Interviewer: What surface does this antibody Fv cover?

Designer: A patch of helices, strands and loops on a glycosyltransferase family 2 protein from Neisseria gonorrhoeae. It mixes lysines and arginines with acidic, polar and hydrophobic side chains.

Interviewer: Here is the target: MQPLVSVLICAYNVEKYFAQSLATVVNQTWRNLDILIVDDGSTDGTLAIAKDFQKRDSRIKILAQAQNSGLIPSLNIGLDELAKSGGGGYIARTDADDIAAPGWIEKIVGEMEKDRSIIEMGAWREILSE

And the starting antibody: VH: QVQLVQSGAEVKKPGSSVKVSCKASGYTFIYYFMHWVRQAPGQGLEWIGYIDPFDGDTEYNQKFKDKATITADESTNTAYMELSSLRSEDTAVYYCARFTTNRAYWGQGTLVTVSS VL: DIQMTQSPSTLSASVGDRVTITCSASSSVLDLHWYQQKPGKAPKLLIYTTSNLASGVPARFSGSGSGTEFTLTISSLQPDDFATYYCHQGQGYPWTFGQGTKVEVK

Backbone model:
């Protein structure tokens, strides 16, 4: 039995990288994922890429914003929606332009389960300039 | 709490059309697809299609693309499915549903009966 | 399109029996879901993502499988478990369901 992991992705104007990045999340060895994309008011093809993936993978949910507000507000929007939905026990974050190893989620969850004092799993990444 | 409330049962003649409504509450309507699923009497479940209420984008099972038209009204949090050129084999219970990875929310179903 | 085939179509069983239902996909799927449906009711999510129990589902239910072959098992059938069961792939569109397995009183 795999616990649900919610993967939070904040995206803004990353059309050049986003398809490759999102593919690495979709193809994780850990299959029990809820993939939440916050589109921070992108003006390029970023949102269209997200919607194309969503059509092929029903685990993907998109929170599209009317205008850019930055990484921290976008993160809070995503976390608020996860709290409302009664989501799973674990939340992992990755950037929209990062490449995740195929076993990324599996490894992190394995470490969290060994140390049951950990209440929340997080893979925090610094904001990368585009 | 998430609720999906559908319009009442319909009895229709062959060749007519019907529009089934699904009013959503308890969540942000534009963040989730609304799906439609049918079940003919004594038969299994068939996926008809979905709508993304954010922009009106739709996807249909090829079987139903010339039969069903799915729409949404964001201002009333209501999705609709219209069935055209009704025939007796369109007799079924029609469900709206919202899905997440670990949850499924179904409307109560709308029986559409097509008889001459 | 991914065809989902359930076996058996109908199963007669007694309270206390171990019940196994299989679902075969025409091509590999990552995730399989199981629904329970009683007459006059909407389907109820039972198992999501192959092996995870939905909220409120008793531990006598379990799911397993990978690739193209999946099973739903009821370890000791209870009176509340006489129903029709459907497998479902929601990975790609069109979504497809198995034809159903009716579990009925022997």

How should I read the results?

Designer: Structures and outcomes alike are a model's predictions, plausible but unconfirmed by measurement. Each design is compared with the best so far, the reference. Numbering is sequential along each chain, with no antibody scheme.

Interviewer: Light-chain G90 only grazes target S58. What does G90→D do?

Designer: Predicted affinity increases greatly, and this becomes the reference. The aspartate in CDR-L3 hydrogen-bonds to S58, although heavy-chain Y32 loses its bond to target K61. A negative charge probably also suits this largely basic surface.

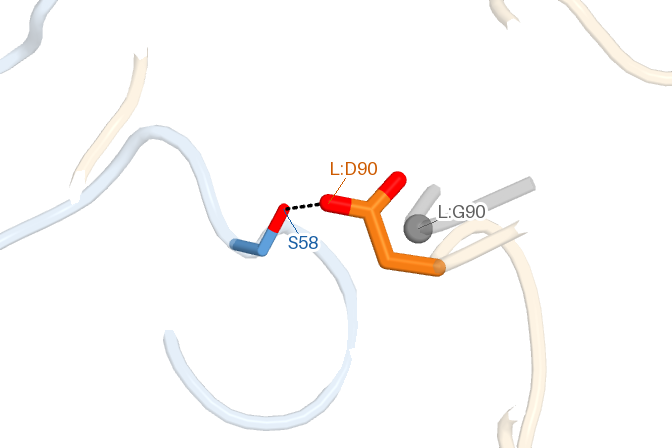
Light-chain G90→D beside target S58, with the old residue gray, the new one orange and the target blue. Only one of the repeated predictions is pictured each time, with dashes for its possible hydrogen bonds; the description keeps to bonds found in a majority of the models.

Interviewer: In CDR-H3, heavy-chain T101 hydrogen-bonds to target D34 and the L33 backbone, while heavy-chain R103 brushes target S85 and G86. What about T101→Q/R103→S?

Designer: It scores far below the reference. The glutamine rests against target R59 without either bond, and the serine finds no lasting partner. Losing threonine's short polar reach may matter, but either mutation could be responsible.

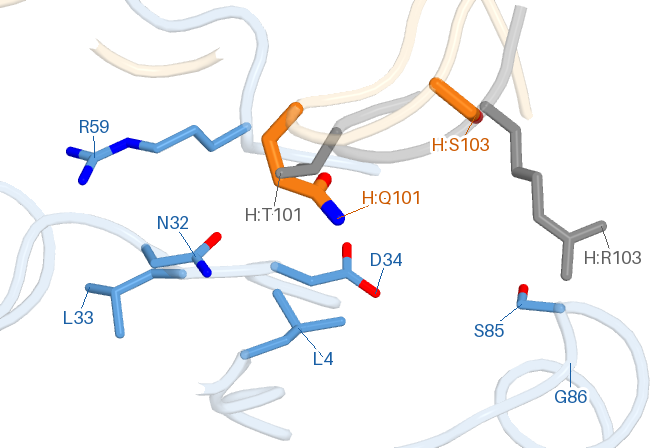
Heavy-chain T101→Q/R103→S with target L33, D34, R59, S85 and G86.

Interviewer: Heavy-chain Y31 lies against target L63 and E81 and hydrogen-bonds to Q65. Heavy-chain F54 covers target L47 and A64. How does Y31→Q/F54→G fare?

Designer: It is predicted to bind much worse. The glutamine touches target K61 and L63, the glycine holds nothing, and heavy-chain Y32 bonds to target K61 instead of E81. Removing rings from both CDR-H1 and CDR-H2 probably sacrifices buried surface.

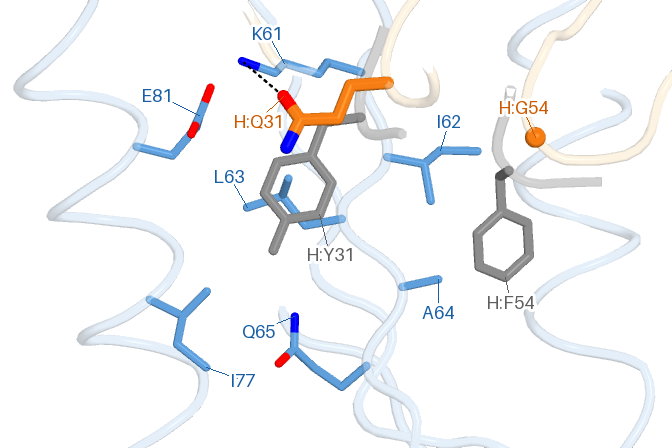
Heavy-chain Y31→Q/F54→G with target K61, L63, A64, Q65 and E81.

Interviewer: And heavy-chain D57→Q/T101→D? The first position has a salt bridge to target K55, the second those bonds to target L33 and D34.

Designer: That is computed to be highly unfavorable. No reliable binding arrangement emerges, so contacts cannot explain it. I suspect the lost charge pair, repulsion from target D34, or both.

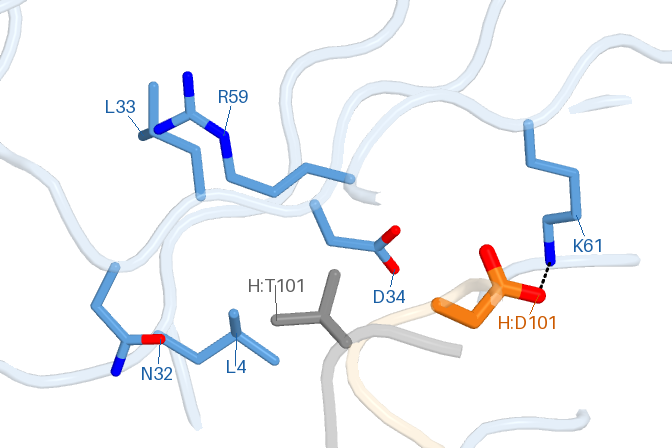
Heavy-chain T101→D with target L33, D34, R59 and K61.

Interviewer: Light-chain Y93, in CDR-L3, leans on target K55 and hydrogen-bonds to its backbone. What happens with Y93→E?

Designer: Predicted affinity decreases sharply, and the modelled complex is too uncertain to read. Glutamate could in principle pair with lysine, but a ring against the lysine's hydrocarbon stem seems more useful here.

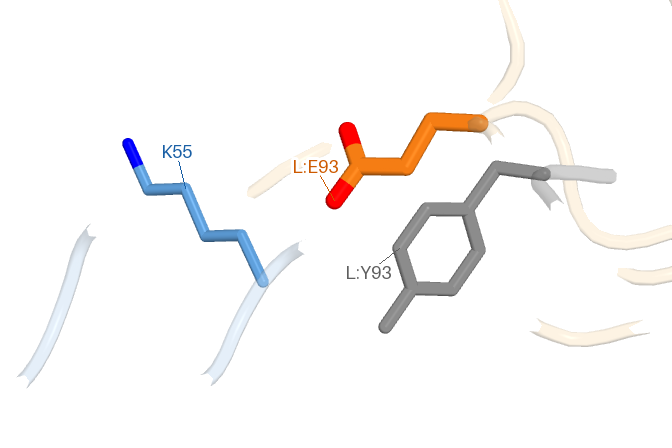
Light-chain Y93→E beside target K55.

Interviewer: Light-chain D31 forms a salt bridge with target R31, and light-chain N52 hydrogen-bonds to target N32. What of D31→R/N52→Q?

Designer: It is far inferior by the score. The glutamine keeps the N32 bond. The new arginine pairs with target D57 but sits near positive target R59. The charge reversal is the likelier cause, though it is not isolated.

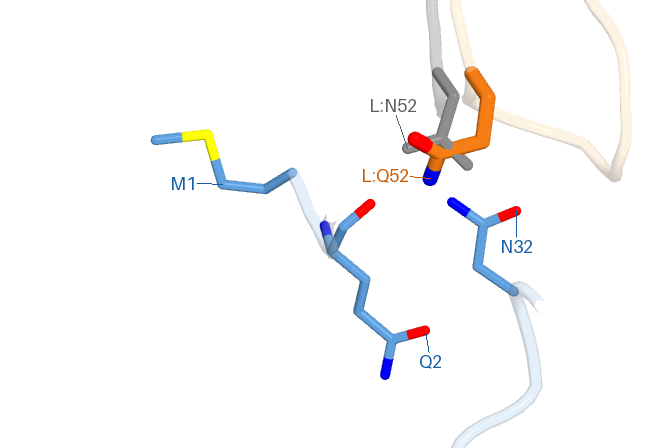
Light-chain N52→Q with target M1, Q2 and N32.

Interviewer: Take heavy-chain Y31→Q alone, where tyrosine meets target L63, Q65 and E81.

Designer: It scores far below the reference. Glutamine retains only the L63 contact, and heavy-chain D55 loses its salt bridge to target K51. This mutation is costly by itself, presumably because glutamine cannot span the surface that tyrosine covers.

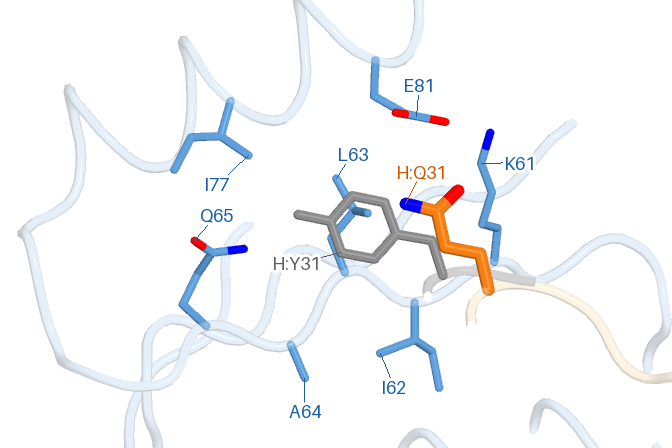
Heavy-chain Y31→Q with target L63, Q65 and E81.

Interviewer: What about heavy-chain D55→Y, replacing that CDR-H2 partner of target K51?

Designer: The design is predicted to bind much worse. Tyrosine lies against target L47 and K51, and further contacts appear elsewhere, but apparently they do not make up for the salt bridge.

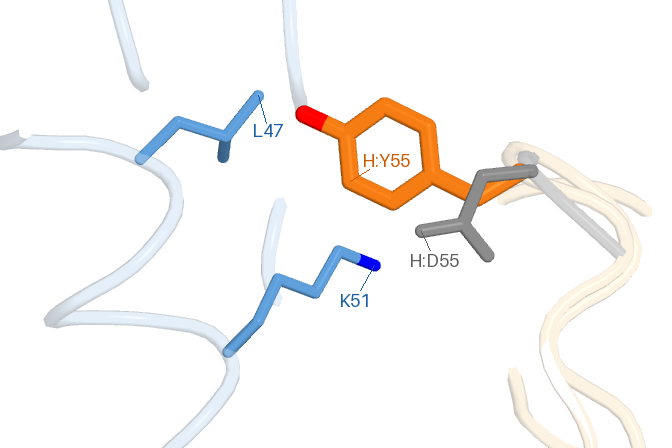
Heavy-chain D55→Y with target L47 and K51.

Interviewer: Heavy-chain Y50 hardly reaches target K55, and light-chain N52 bonds to target N32. How does Y50→L/N52→S compare?

Designer: It is computed to be unfavorable. Serine preserves the N32 bond, while leucine makes no stable target contact. These small contact changes do not explain the drop.

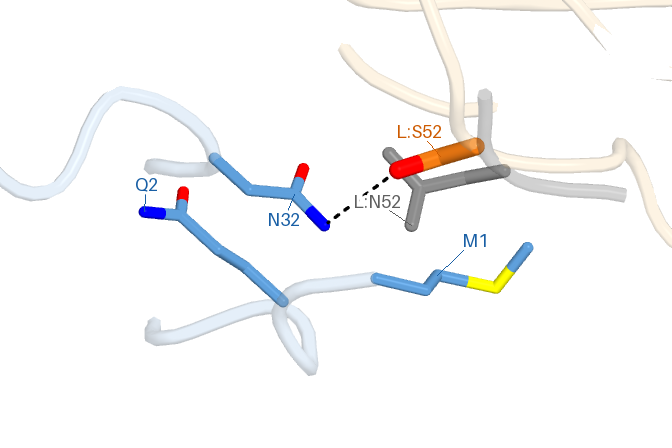
Light-chain N52→S with target M1, Q2 and N32.

Interviewer: Light-chain D90 has its hydrogen bond to target S58. What does D90→S do?

Designer: Predicted affinity decreases. Serine also bonds to S58, but light-chain D31 loses its bridge to target R31 and sits near the like-charged target D57. So aspartate seems to offer more than the bond, perhaps through charge or by positioning nearby loops.

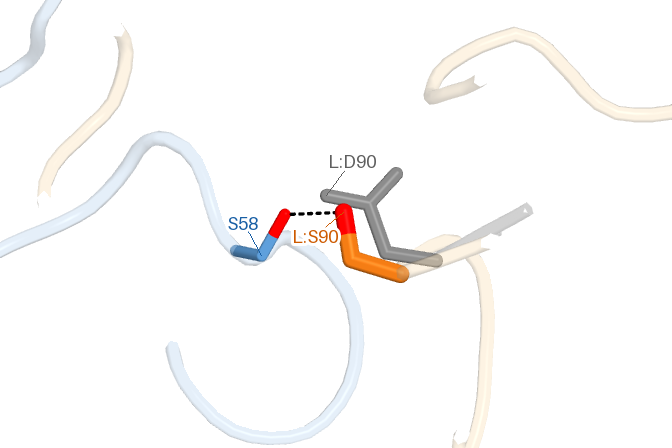
Light-chain D90→S beside target S58.

Interviewer: Heavy-chain F33 rests on target Q54, and light-chain S51 skims target M1. What follows from F33→N/S51→D?

Designer: It scores above the reference and replaces it, so both mutations carry forward. The asparagine hydrogen-bonds to Q54, while the aspartate still only skims M1. Heavy-chain F54 gains target Q65 and A66, heavy-chain D57 switches from target K55 to K51, and heavy-chain Y32 leaves target K61. Pairing two amides plausibly helps, but neither mutation can take sole credit.

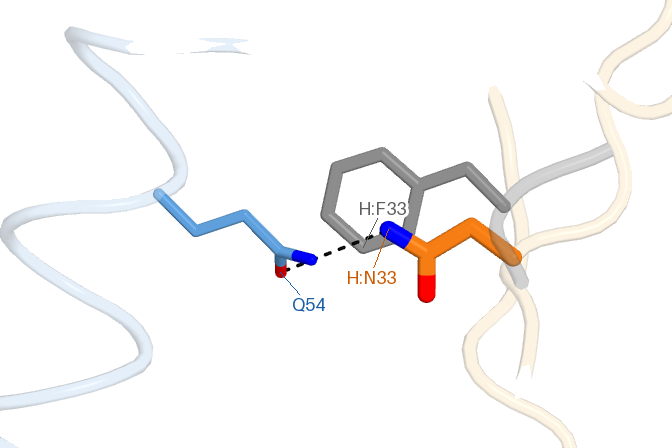
Heavy-chain F33→N beside target Q54.

Interviewer: Now heavy-chain N33 bonds to target Q54, and light-chain Y93 lies along target K55. What about N33→T/Y93→F?

Designer: That is inferior by the score. Phenylalanine stays against K55, but threonine scarcely reaches Q54, and heavy-chain R103 loses a hydrogen bond to the target S85 backbone. The missing bonds may explain it, though tyrosine's hydroxyl could matter too.

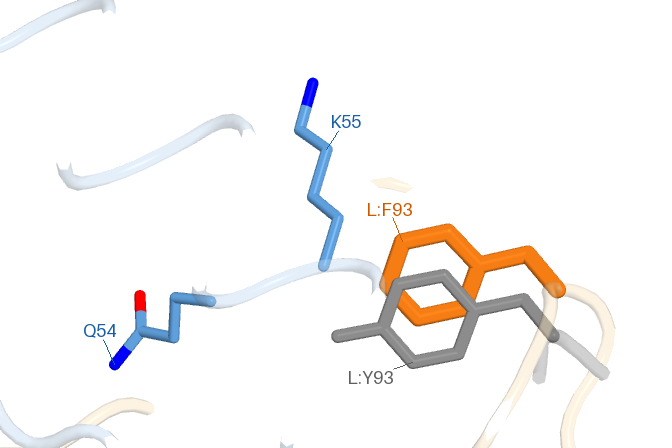
Light-chain Y93→F with target Q54 and K55.

Interviewer: Heavy-chain Y32 touches and hydrogen-bonds to target E81. How does Y32→L fare?

Designer: Predicted affinity decreases steeply. Leucine settles against target K61 instead, and heavy-chain T28 gains a bond to target K84. The likely cost is the E81 interaction, which a shorter side chain without a hydroxyl cannot reproduce.

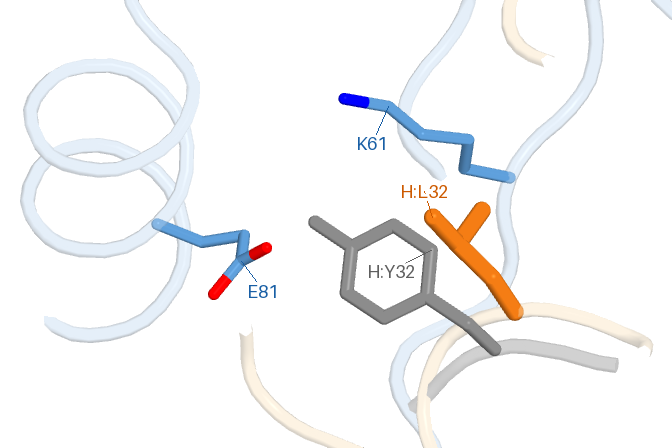
Heavy-chain Y32→L with target K61 and E81.

Interviewer: Heavy-chain Y31 meets target L63, Q65 and E81, while light-chain Y48, in the framework, grazes target L4 and N32. And Y31→W/Y48→R?

Designer: It is predicted to bind worse. Tryptophan keeps L63 and E81, adds target I77, and bonds to the target A64 backbone instead of Q65. The arginine remains peripheral. Heavy-chain N33 loses its bond to target Q54, and heavy-chain F54 loses target Q65 and A66. The bigger ring may displace its neighbors, but the framework mutation could contribute.

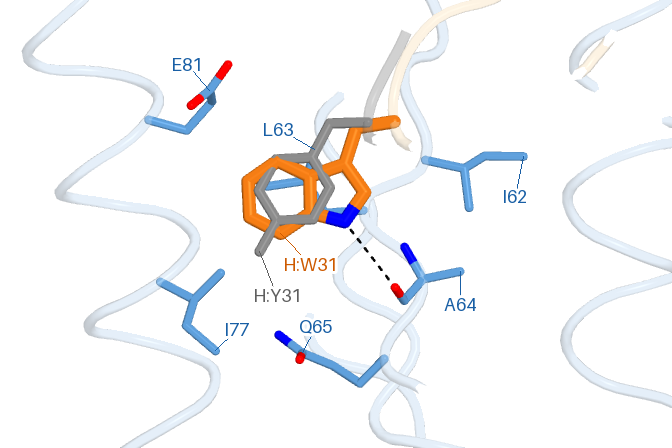
Heavy-chain Y31→W with target L63, A64, Q65, I77 and E81.

Interviewer: Which design comes out best?

Designer: The one with heavy-chain F33→N and light-chain S51→D/G90→D. It scores far above the start, with a confidently predicted interface: VH: QVQLVQSGAEVKKPGSSVKVSCKASGYTFIYYNMHWVRQAPGQGLEWIGYIDPFDGDTEYNQKFKDKATITADESTNTAYMELSSLRSEDTAVYYCARFTTNRAYWGQGTLVTVSS VL: DIQMTQSPSTLSASVGDRVTITCSASSSVLDLHWYQQKPGKAPKLLIYTTDNLASGVPARFSGSGSGTEFTLTISSLQPDDFATYYCHQDQGYPWTFGQGTKVEVK

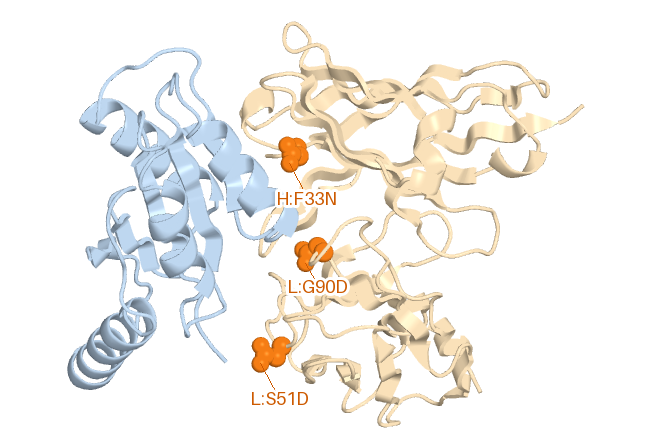
The final complex, with the target pale blue, the binder pale orange and side chains that differ from the start as orange spheres.

Interviewer: So what does this target want from a binder?

Designer: The predictions favor acids facing its basic residues: heavy-chain D52, D55 and D57 around target K51, and light-chain D31 at target R31. Beside target S58, light-chain D90 is preferred to glycine or serine.

They also favor rings: heavy-chain Y31 on target L63, heavy-chain Y32 at target E81, light-chain Y93 along target K55, and probably heavy-chain F54 over target A64 to A66. Compact polar residues appear to suit target Q54, D34 and N32, met respectively by heavy-chain N33, heavy-chain T101 and light-chain N52, though that evidence comes from paired mutations.

They argue against stripping those rings, trading a salt bridge for bulk, or bringing like charges together.